Designing a minibinder for an archaeal DUF3368 protein

The starting design is a 68-residue minibinder that rests its first and third helices, and the loop leading into the third, against a DUF3368 domain-containing protein from unclassified Candidatus Bathyarchaeota. Every structure and binding outcome here is computed, not measured.

Target sequence: MIVSNTSPLIVLKKARAIMLLTELFKEILIPSAVWSELKVREEEFFKRLEGLRITEVGDRRLVNALALTVDLGEAEAIALSLETDVPLLIDDLKGRRIARRMGVRIIGSLGVLALAKRNGLVDCVKPYIDRFLAEGYYLDKRLVEEFLKALDEA

Starting binder: NLDRPVTGEELYNAFKEAERTMTTAQQVRDFKREMTELYGDNVENPNDFDIFLFLLDALIERLEKLEQ

This is the structural model for those sequences.
């Protein structure tokens, strides 16, 4: 199981990588605020996604405290991950800082690609990285080259 | 000190230095912990930091194989 924030789901969907996430983790837990964000432009895709579960956060006081610093979707995702002891998929710098300080285990969209390769779900991650870059996702070129070398793709 | 975010170039250079100089998996694990504590919350791009952590983990695995 994994809890997810909004933007990694959209990035992975646009890169045609969302099925890697469901194959790796089986169930994707999202709080109500994340679902509300996805409903704006992504409702048709995500409402049909097997393994996506809309999950209510129990600790609303924690959500309200976190929402002073991060947006509501991130606040609910961090709180949900903490109360379920489930890793959090999050790419945003500020949300990562807060989650890490609270002891939440985090993974980013690139971590999902690496894990998918290691688990034999894909032969190559380079096409997915190329799609991330095409969508305006920034990565240091030299780090990407080393990443691909470590995965035997360069 | 965290006056400004760590860049992807600085992470690349730190990885190459670790790869060149560190000879045990434990050295790399300690380095990974220190870099996460010092810079994990203050990077220009968290995705570059994820690659950096992956590269350190790959280096740890390589060194563990040599130590067996």
């Amino acid at each position: 199981m994994i809890v997810s924030n909004t933007s990694p789901l959209i990035v992975l969907k646009k890169a045609r990588a969302i099925m890697l996430l469901t194959e790796l983790f089986k169930e994707i837990l999202i709080p109500s605020a994340v679902w509300s964000e996805l409903k704006v432009r992504e409702e048709e895709f995500f409402k049909r996604l097997e393994g996506l579960r809309i999950t209510e956060v129990g600790d609303r006081r924690l959500v309200n405290a976190l929402a002073l610093t991060v947006d509501l979707g991130e606040a609910e995702a961090i709180a949900l991950s903490l109360e379920t002891d489930v890793p959090l998929l999050i790419d945003d710098l500020k949300g990562r800082r807060i989650a890490r300080r609270m002891g939440v285990r985090i993974i980013g969209s690139l971590g999902v690609l690496a894990l998918a390769k290691r688990n034999g779900l894909v032969d190559c991650v380079k096409p997915y990285i190329d799609r991330f870059l095409a969508e305006g996702y920034y990565l240091d070129k030299r780090l990407v080259e080393e990443f691909l070398k470590a995965l035997d793709e360069a | 000190n965290l006056d400004r975010p760590v860049t992807g170039e600085e992470l690349y250079n730190a990885f190459k230095e670790a790869e060149r100089t560190m000879t045990t998996a434990q050295q790399v694990r300690d380095f990974k912990r220190e870099m996460t504590e010092l810079y994990g919350d203050n990077v220009e791009n968290p995705n570059d930091f994820d690659i950096f952590l992956f590269l350190l983990d790959a280096l740890i695995e390589r060194l563990e194989k040599l130590e067996q």

The binder's first helix lies along the target's Arg142, Leu143 and Glu146. Its third helix sets Ile51 and Phe54 against a hydrophobic patch around the target's Phe147, while its loop Asp41 pairs with the target's Arg100 and Arg101. Each round changes the binder and compares the result with the baseline, the best design so far.

1. Problem: Do Y12I and L55K together tend to improve or spoil predicted binding? Solution: They spoil it badly. In the baseline, the binder's Tyr12 lies against the target's Arg142, Leu143 and Glu146, and its Leu55 also meets Glu146. The variant has no reliable pose, so its contacts cannot be read. Losing the broad ring or adding a charge beside the hydrophobic patch could be responsible.

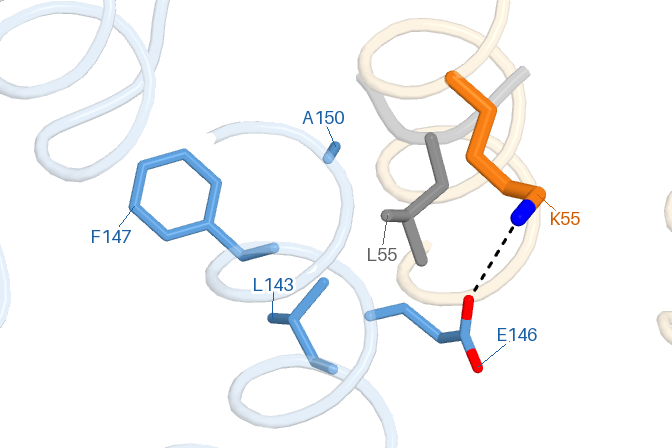
The L55K change near the target's Leu143, Glu146, Phe147 and Ala150, with the old side chain gray, the new one orange and target residues blue. These views use one predicted model apiece and draw its polar contacts as dashes; some don't hold up in repeat predictions, and the text doesn't count them.

2. Problem: Is E9M a predicted upgrade over the baseline? Solution: No, it is a sideways move and is not kept. Methionine at this first-helix position gives up the salt bridge to the target's Arg142, but still leans on that arginine and keeps the backbone hydrogen bond to Asp140. The charge pair appears dispensable.

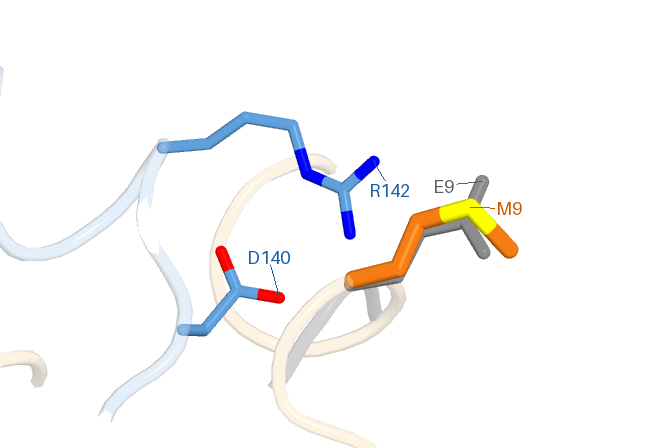
The E9M change beside the target's Asp140 and Arg142.

3. Problem: True or false: P46K with D48L would cost the binder some predicted binding. Solution: True, a great deal is lost, and the pose changes. Early in the binder's third helix, Pro46 rests on the target's Leu93 and Arg96, and Asp48 hydrogen-bonds to the backbone of Asp140. Lys46 instead ends up against the like-charged Arg100, while Leu48 moves to Leu143, Glu146 and Phe147. Leucine's side chain cannot make that hydrogen bond, though either change could drive the shift.

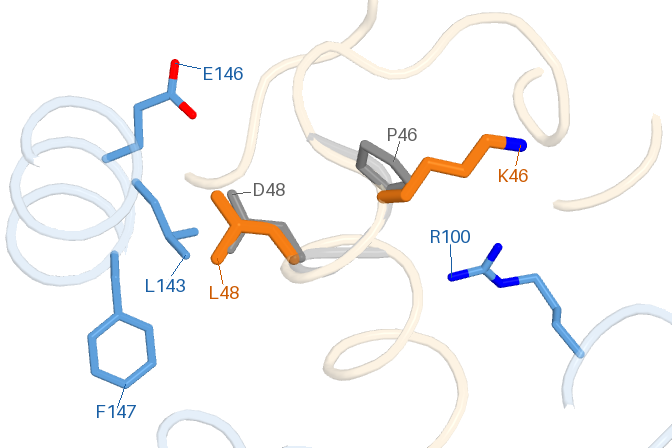
The D48L and P46K changes with the target's Arg100, Leu143, Glu146 and Phe147, the old binder laid onto the new pose.

4. Problem: Does Y12E with N42S help or harm modelled binding? Solution: It harms it greatly. The binder's Glu12 gains a salt bridge to the target's Arg142, but replaces the ring's contact with Glu146 with a nearby like charge. In the binder's loop, Ser42 loses only a faint contact with Arg97. Repulsion and the missing ring are the likelier causes, although neither change is tested alone.

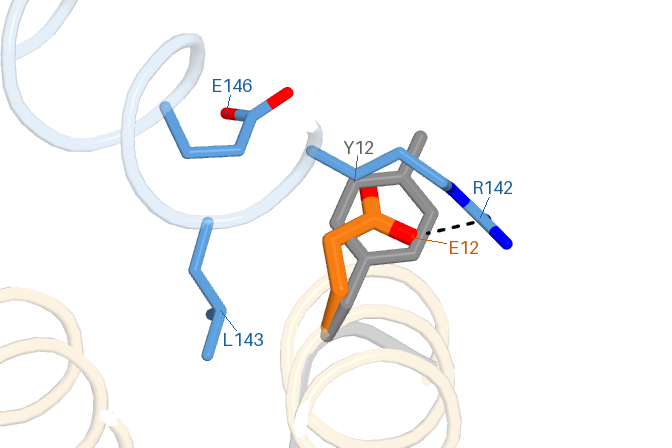
The Y12E change among the target's Arg142, Leu143 and Glu146.

5. Problem: Is G8K with F54I expected to be an upgrade? Solution: No, it is a downgrade. The binder's Phe54 spans the target's Ala114, Arg118, Phe147 and Leu151. The smaller Ile54 keeps Ala114 and Phe147 and adds Leu110, but misses the others. In the first helix, Lys8 presses on the target's Asp140, which the binder's Asp48 no longer nestles against. Poorer filling at 54 and crowding at 8 are both plausible.

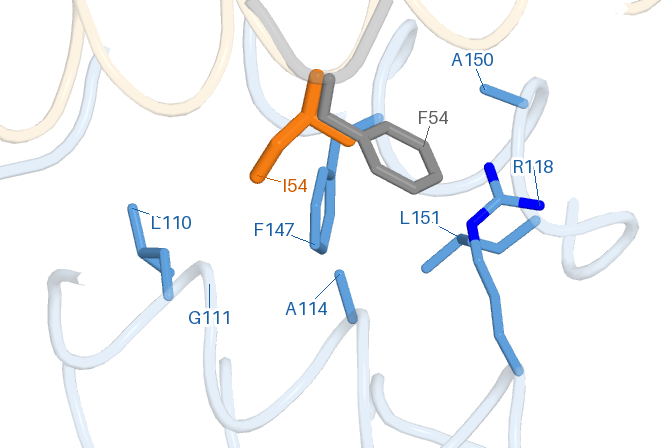
The F54I change with the target's Leu110, Ala114, Arg118, Phe147 and Leu151.

6. Problem: True or false: N47M would weaken predicted binding. Solution: False; binding gains, and this becomes the baseline. The binder's Asn47, in the third helix, hydrogen-bonds to the target's Tyr137 and touches Leu139. Met47 gives up Tyr137, keeps Leu139 and reaches Val11, Asp91, Leu110 and Phe132. A long, flexible, nonpolar side chain seems to suit this mostly hydrophobic pocket better than a short amide.

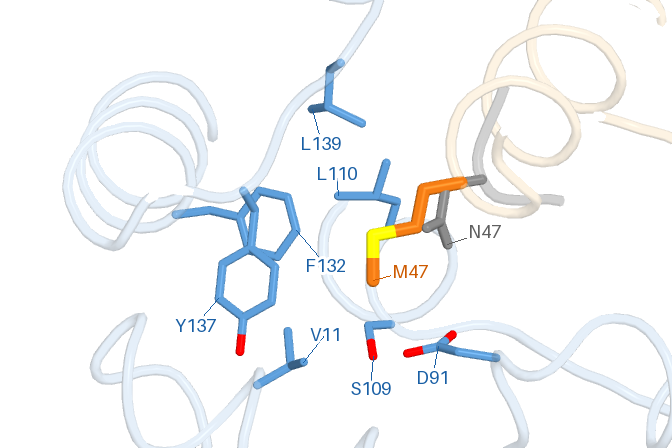
The N47M change among the target's Val11, Asp91, Leu110, Phe132, Tyr137 and Leu139.

7. Problem: Does D3S tend to improve or spoil computed binding? Solution: It seems to do neither, so the baseline stays. This loop position near the binder's N-terminus has no lasting target contact with either side chain. Elsewhere, the binder's Val43 picks up the target's Leu93 and its Asp48 picks up Leu139, without evident benefit.

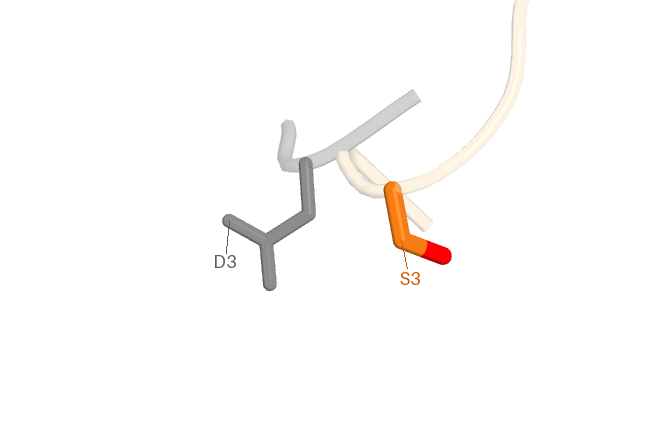
The D3S change, with no target residue close enough to draw.

8. Problem: Is L55V with D57T a predicted upgrade over the baseline? Solution: Yes, and both third-helix changes are carried forward. The binder's Val55 meets the target's Glu146 just as leucine does, and neither Asp57 nor Thr57 holds a target contact. The binder's Met47 even loses touch with Leu110. The contacts do not explain the gain, and neither change can be credited alone.

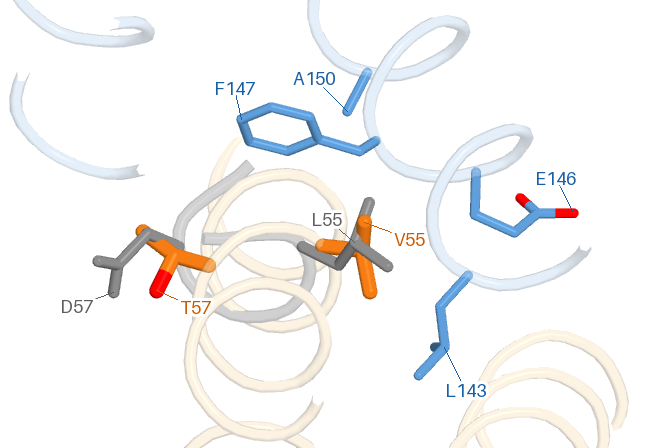
The L55V and D57T changes, with the target's Leu143, Glu146, Phe147 and Ala150.

9. Problem: True or false: L11N with Y12M would cost some modelled binding. Solution: True, binding is lost. The binder's Met12 keeps tyrosine's partners, the target's Arg142, Leu143 and Glu146, and position 11 only grazes Leu143 before and after. However, Arg142 now hydrogen-bonds to the binder's Asn13 and parts from its Glu9. A flexible chain may support this surface less well than a ring, or the polar Asn11 may unsettle the first helix.

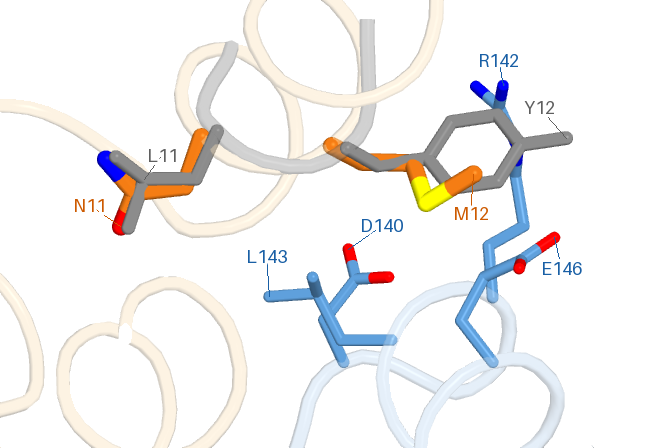
The Y12M and L11N changes near the target's Asp140, Arg142, Leu143 and Glu146.

10. Problem: Does K16I help or harm predicted binding? Solution: Neither, and it is set aside. The binder's Lys16, in the first helix, forms a salt bridge with the target's Glu146 but also sits near the like-charged Lys149. Ile16 merely brushes Glu146. Removing an attraction and a repulsion together may roughly cancel out.

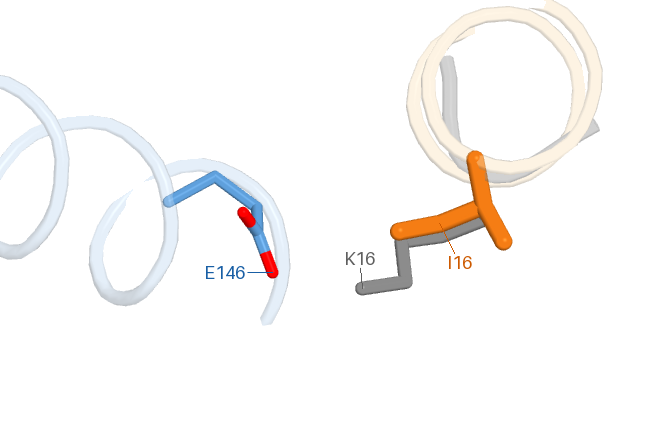
The K16I change beside the target's Glu146.

11. Problem: Is E9Y with Y12W a computed upgrade? Solution: No, it is a sideways move, and the baseline stands. The binder's Tyr9, like methionine earlier, drops the salt bridge but keeps contact with the target's Arg142 and the backbone bond to Asp140. Its Trp12 covers Arg142 and Leu143, though not Glu146. This is the only variant at 12 that holds level, suggesting that an aromatic face matters there.

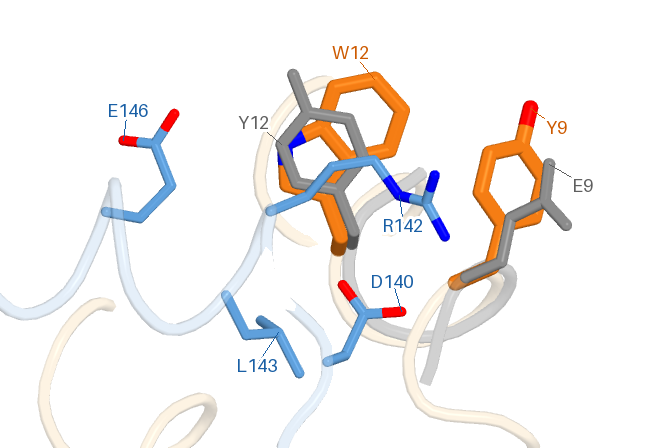
The Y12W and E9Y changes with the target's Asp140, Arg142, Leu143 and Glu146.

12. Problem: True or false: M47V with D50W would reduce expected binding. Solution: True, and by a large margin. The binder's shorter Val47 touches the target's Leu110 and Leu139 but no longer reaches Val11, Asp91 or Phe132. Asp50, though close to the like-charged Asp91, forms a salt bridge with Arg96; Trp50 abandons this for Leu110, Gly111 and Phe147. The binder's Ile51 also loses Val144, and its Glu61 loses Arg118. An underfilled pocket and a bulky ring displacing the helix could both contribute.

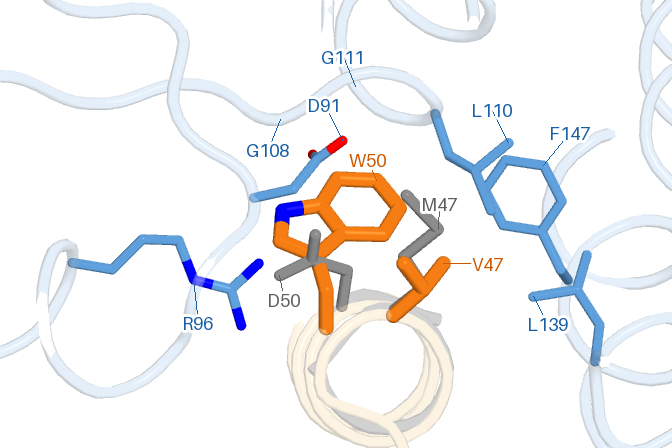
The M47V and D50W changes with the target's Asp91, Arg96, Leu110, Gly111, Leu139 and Phe147.

13. Problem: Do G8Y and N13D tend to improve or spoil predicted binding? Solution: They spoil it severely. The binder's Gly8 just skims the target's Asp140 and Leu143, whereas Tyr8 presses against Tyr138 and Asp140. Next door, the binder's Glu9 loses its backbone bond to Asp140 and its close fit against Arg142. Position 13 has no stable target contact either way. As with Lys8, bulk may obstruct a close approach, though Asp13 cannot be ruled out.

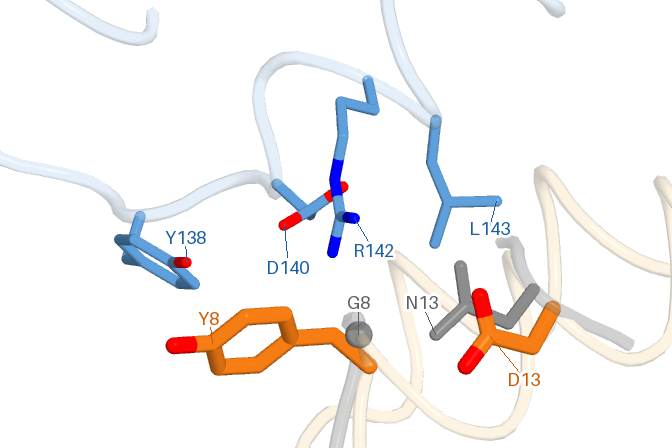
The G8Y and N13D changes near the target's Tyr138, Asp140, Arg142 and Leu143.

14. Problem: Is D41S with E61S a predicted upgrade? Solution: No, it is a downgrade. In this baseline, the binder's Asp41 forms a salt bridge with the target's Arg97, and its third-helix Glu61 forms one with Arg118. Ser41 still touches Arg97, now with a hydrogen bond, while Ser61 falls out of contact. The binder's Met47 also trades Asp91 for Leu110. Removing acids that face arginines probably hurts, but their separate shares are unknown.

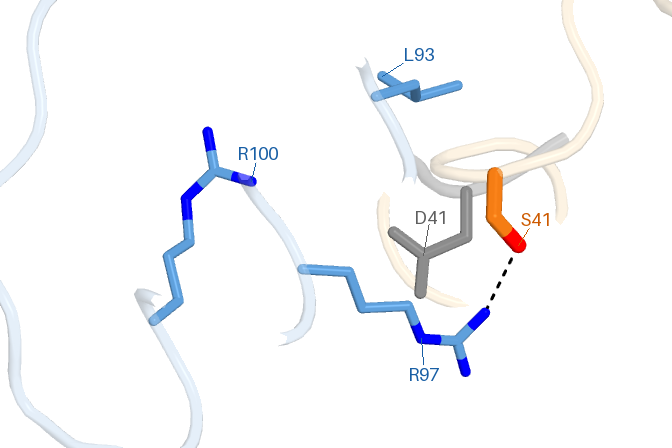
The D41S change beside the target's Leu93, Arg97 and Arg100.

15. Problem: True or false: M47E would cost the binder predicted binding. Solution: True, the loss is large. The binder's Glu47 retains only the target's Leu139, giving up Val11, Asp91 and Phe132. Glutamate is about as long as methionine, so charge is the likely trouble: a carboxylate suits neither a greasy pocket nor the neighboring Asp91.

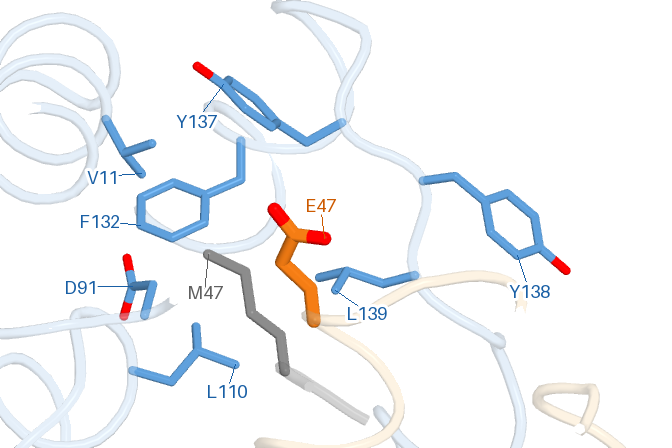
The M47E change among the target's Val11, Asp91, Phe132 and Leu139.

16. Problem: Does E10D with G40A help or harm modelled binding? Solution: It helps, and both changes enter the baseline. Neither acid at the binder's position 10 engages the target. In the loop, Gly40 grazes the target's Leu93, and Ala40 grazes Arg100 as well. The binder's Leu11 also settles against Leu143. Alanine may stiffen the loop, but these modest differences do not establish the cause.

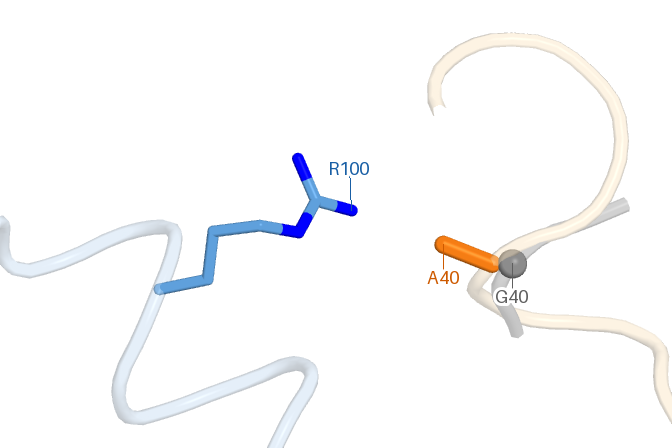
The G40A change near the target's Arg100.

The best design overall comes from round 16 and carries E10D, G40A, N47M, L55V and D57T. It is predicted to bind far better than the start, with a confidently modelled interface.

Final binder: NLDRPVTGEDLYNAFKEAERTMTTAQQVRDFKREMTELYADNVENPMDFDIFLFVLTALIERLEKLEQ

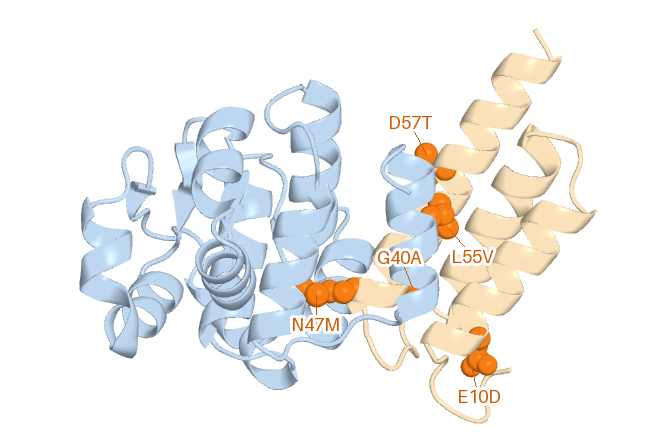
The whole final complex, with the target pale blue, the binder pale orange and side chains that differ from the start as orange spheres.

The predictions favor a hydrophobic center on the binder's third helix. The clearest preference is a long, nonpolar side chain at 47, with methionine reaching the target's Phe132 and Leu139. Ile51, never varied, and Phe54 cover the patch around the target's Phe147. On the first helix, the predictions lean toward an aromatic residue at 12, over the target's Arg142 and Leu143, and glycine at 8, while 9 and 16 tolerate losing their charges.

Around this center, the favored designs keep the binder's Pro46 against the target's Leu93, Asp48 bonded to the backbone of Asp140, and acids at 41, 50 and 61 for the target's arginines, although the final model lacks the Glu61 bridge. Apart from those at 9, 16 and 47, these preferences rest on paired changes and are less certain. The predictions argue against an acid at 47 and, more tentatively, against an acid at 12, lysine at 46 or 55, smaller side chains at 47 or 54, and bulk at 8 or 50.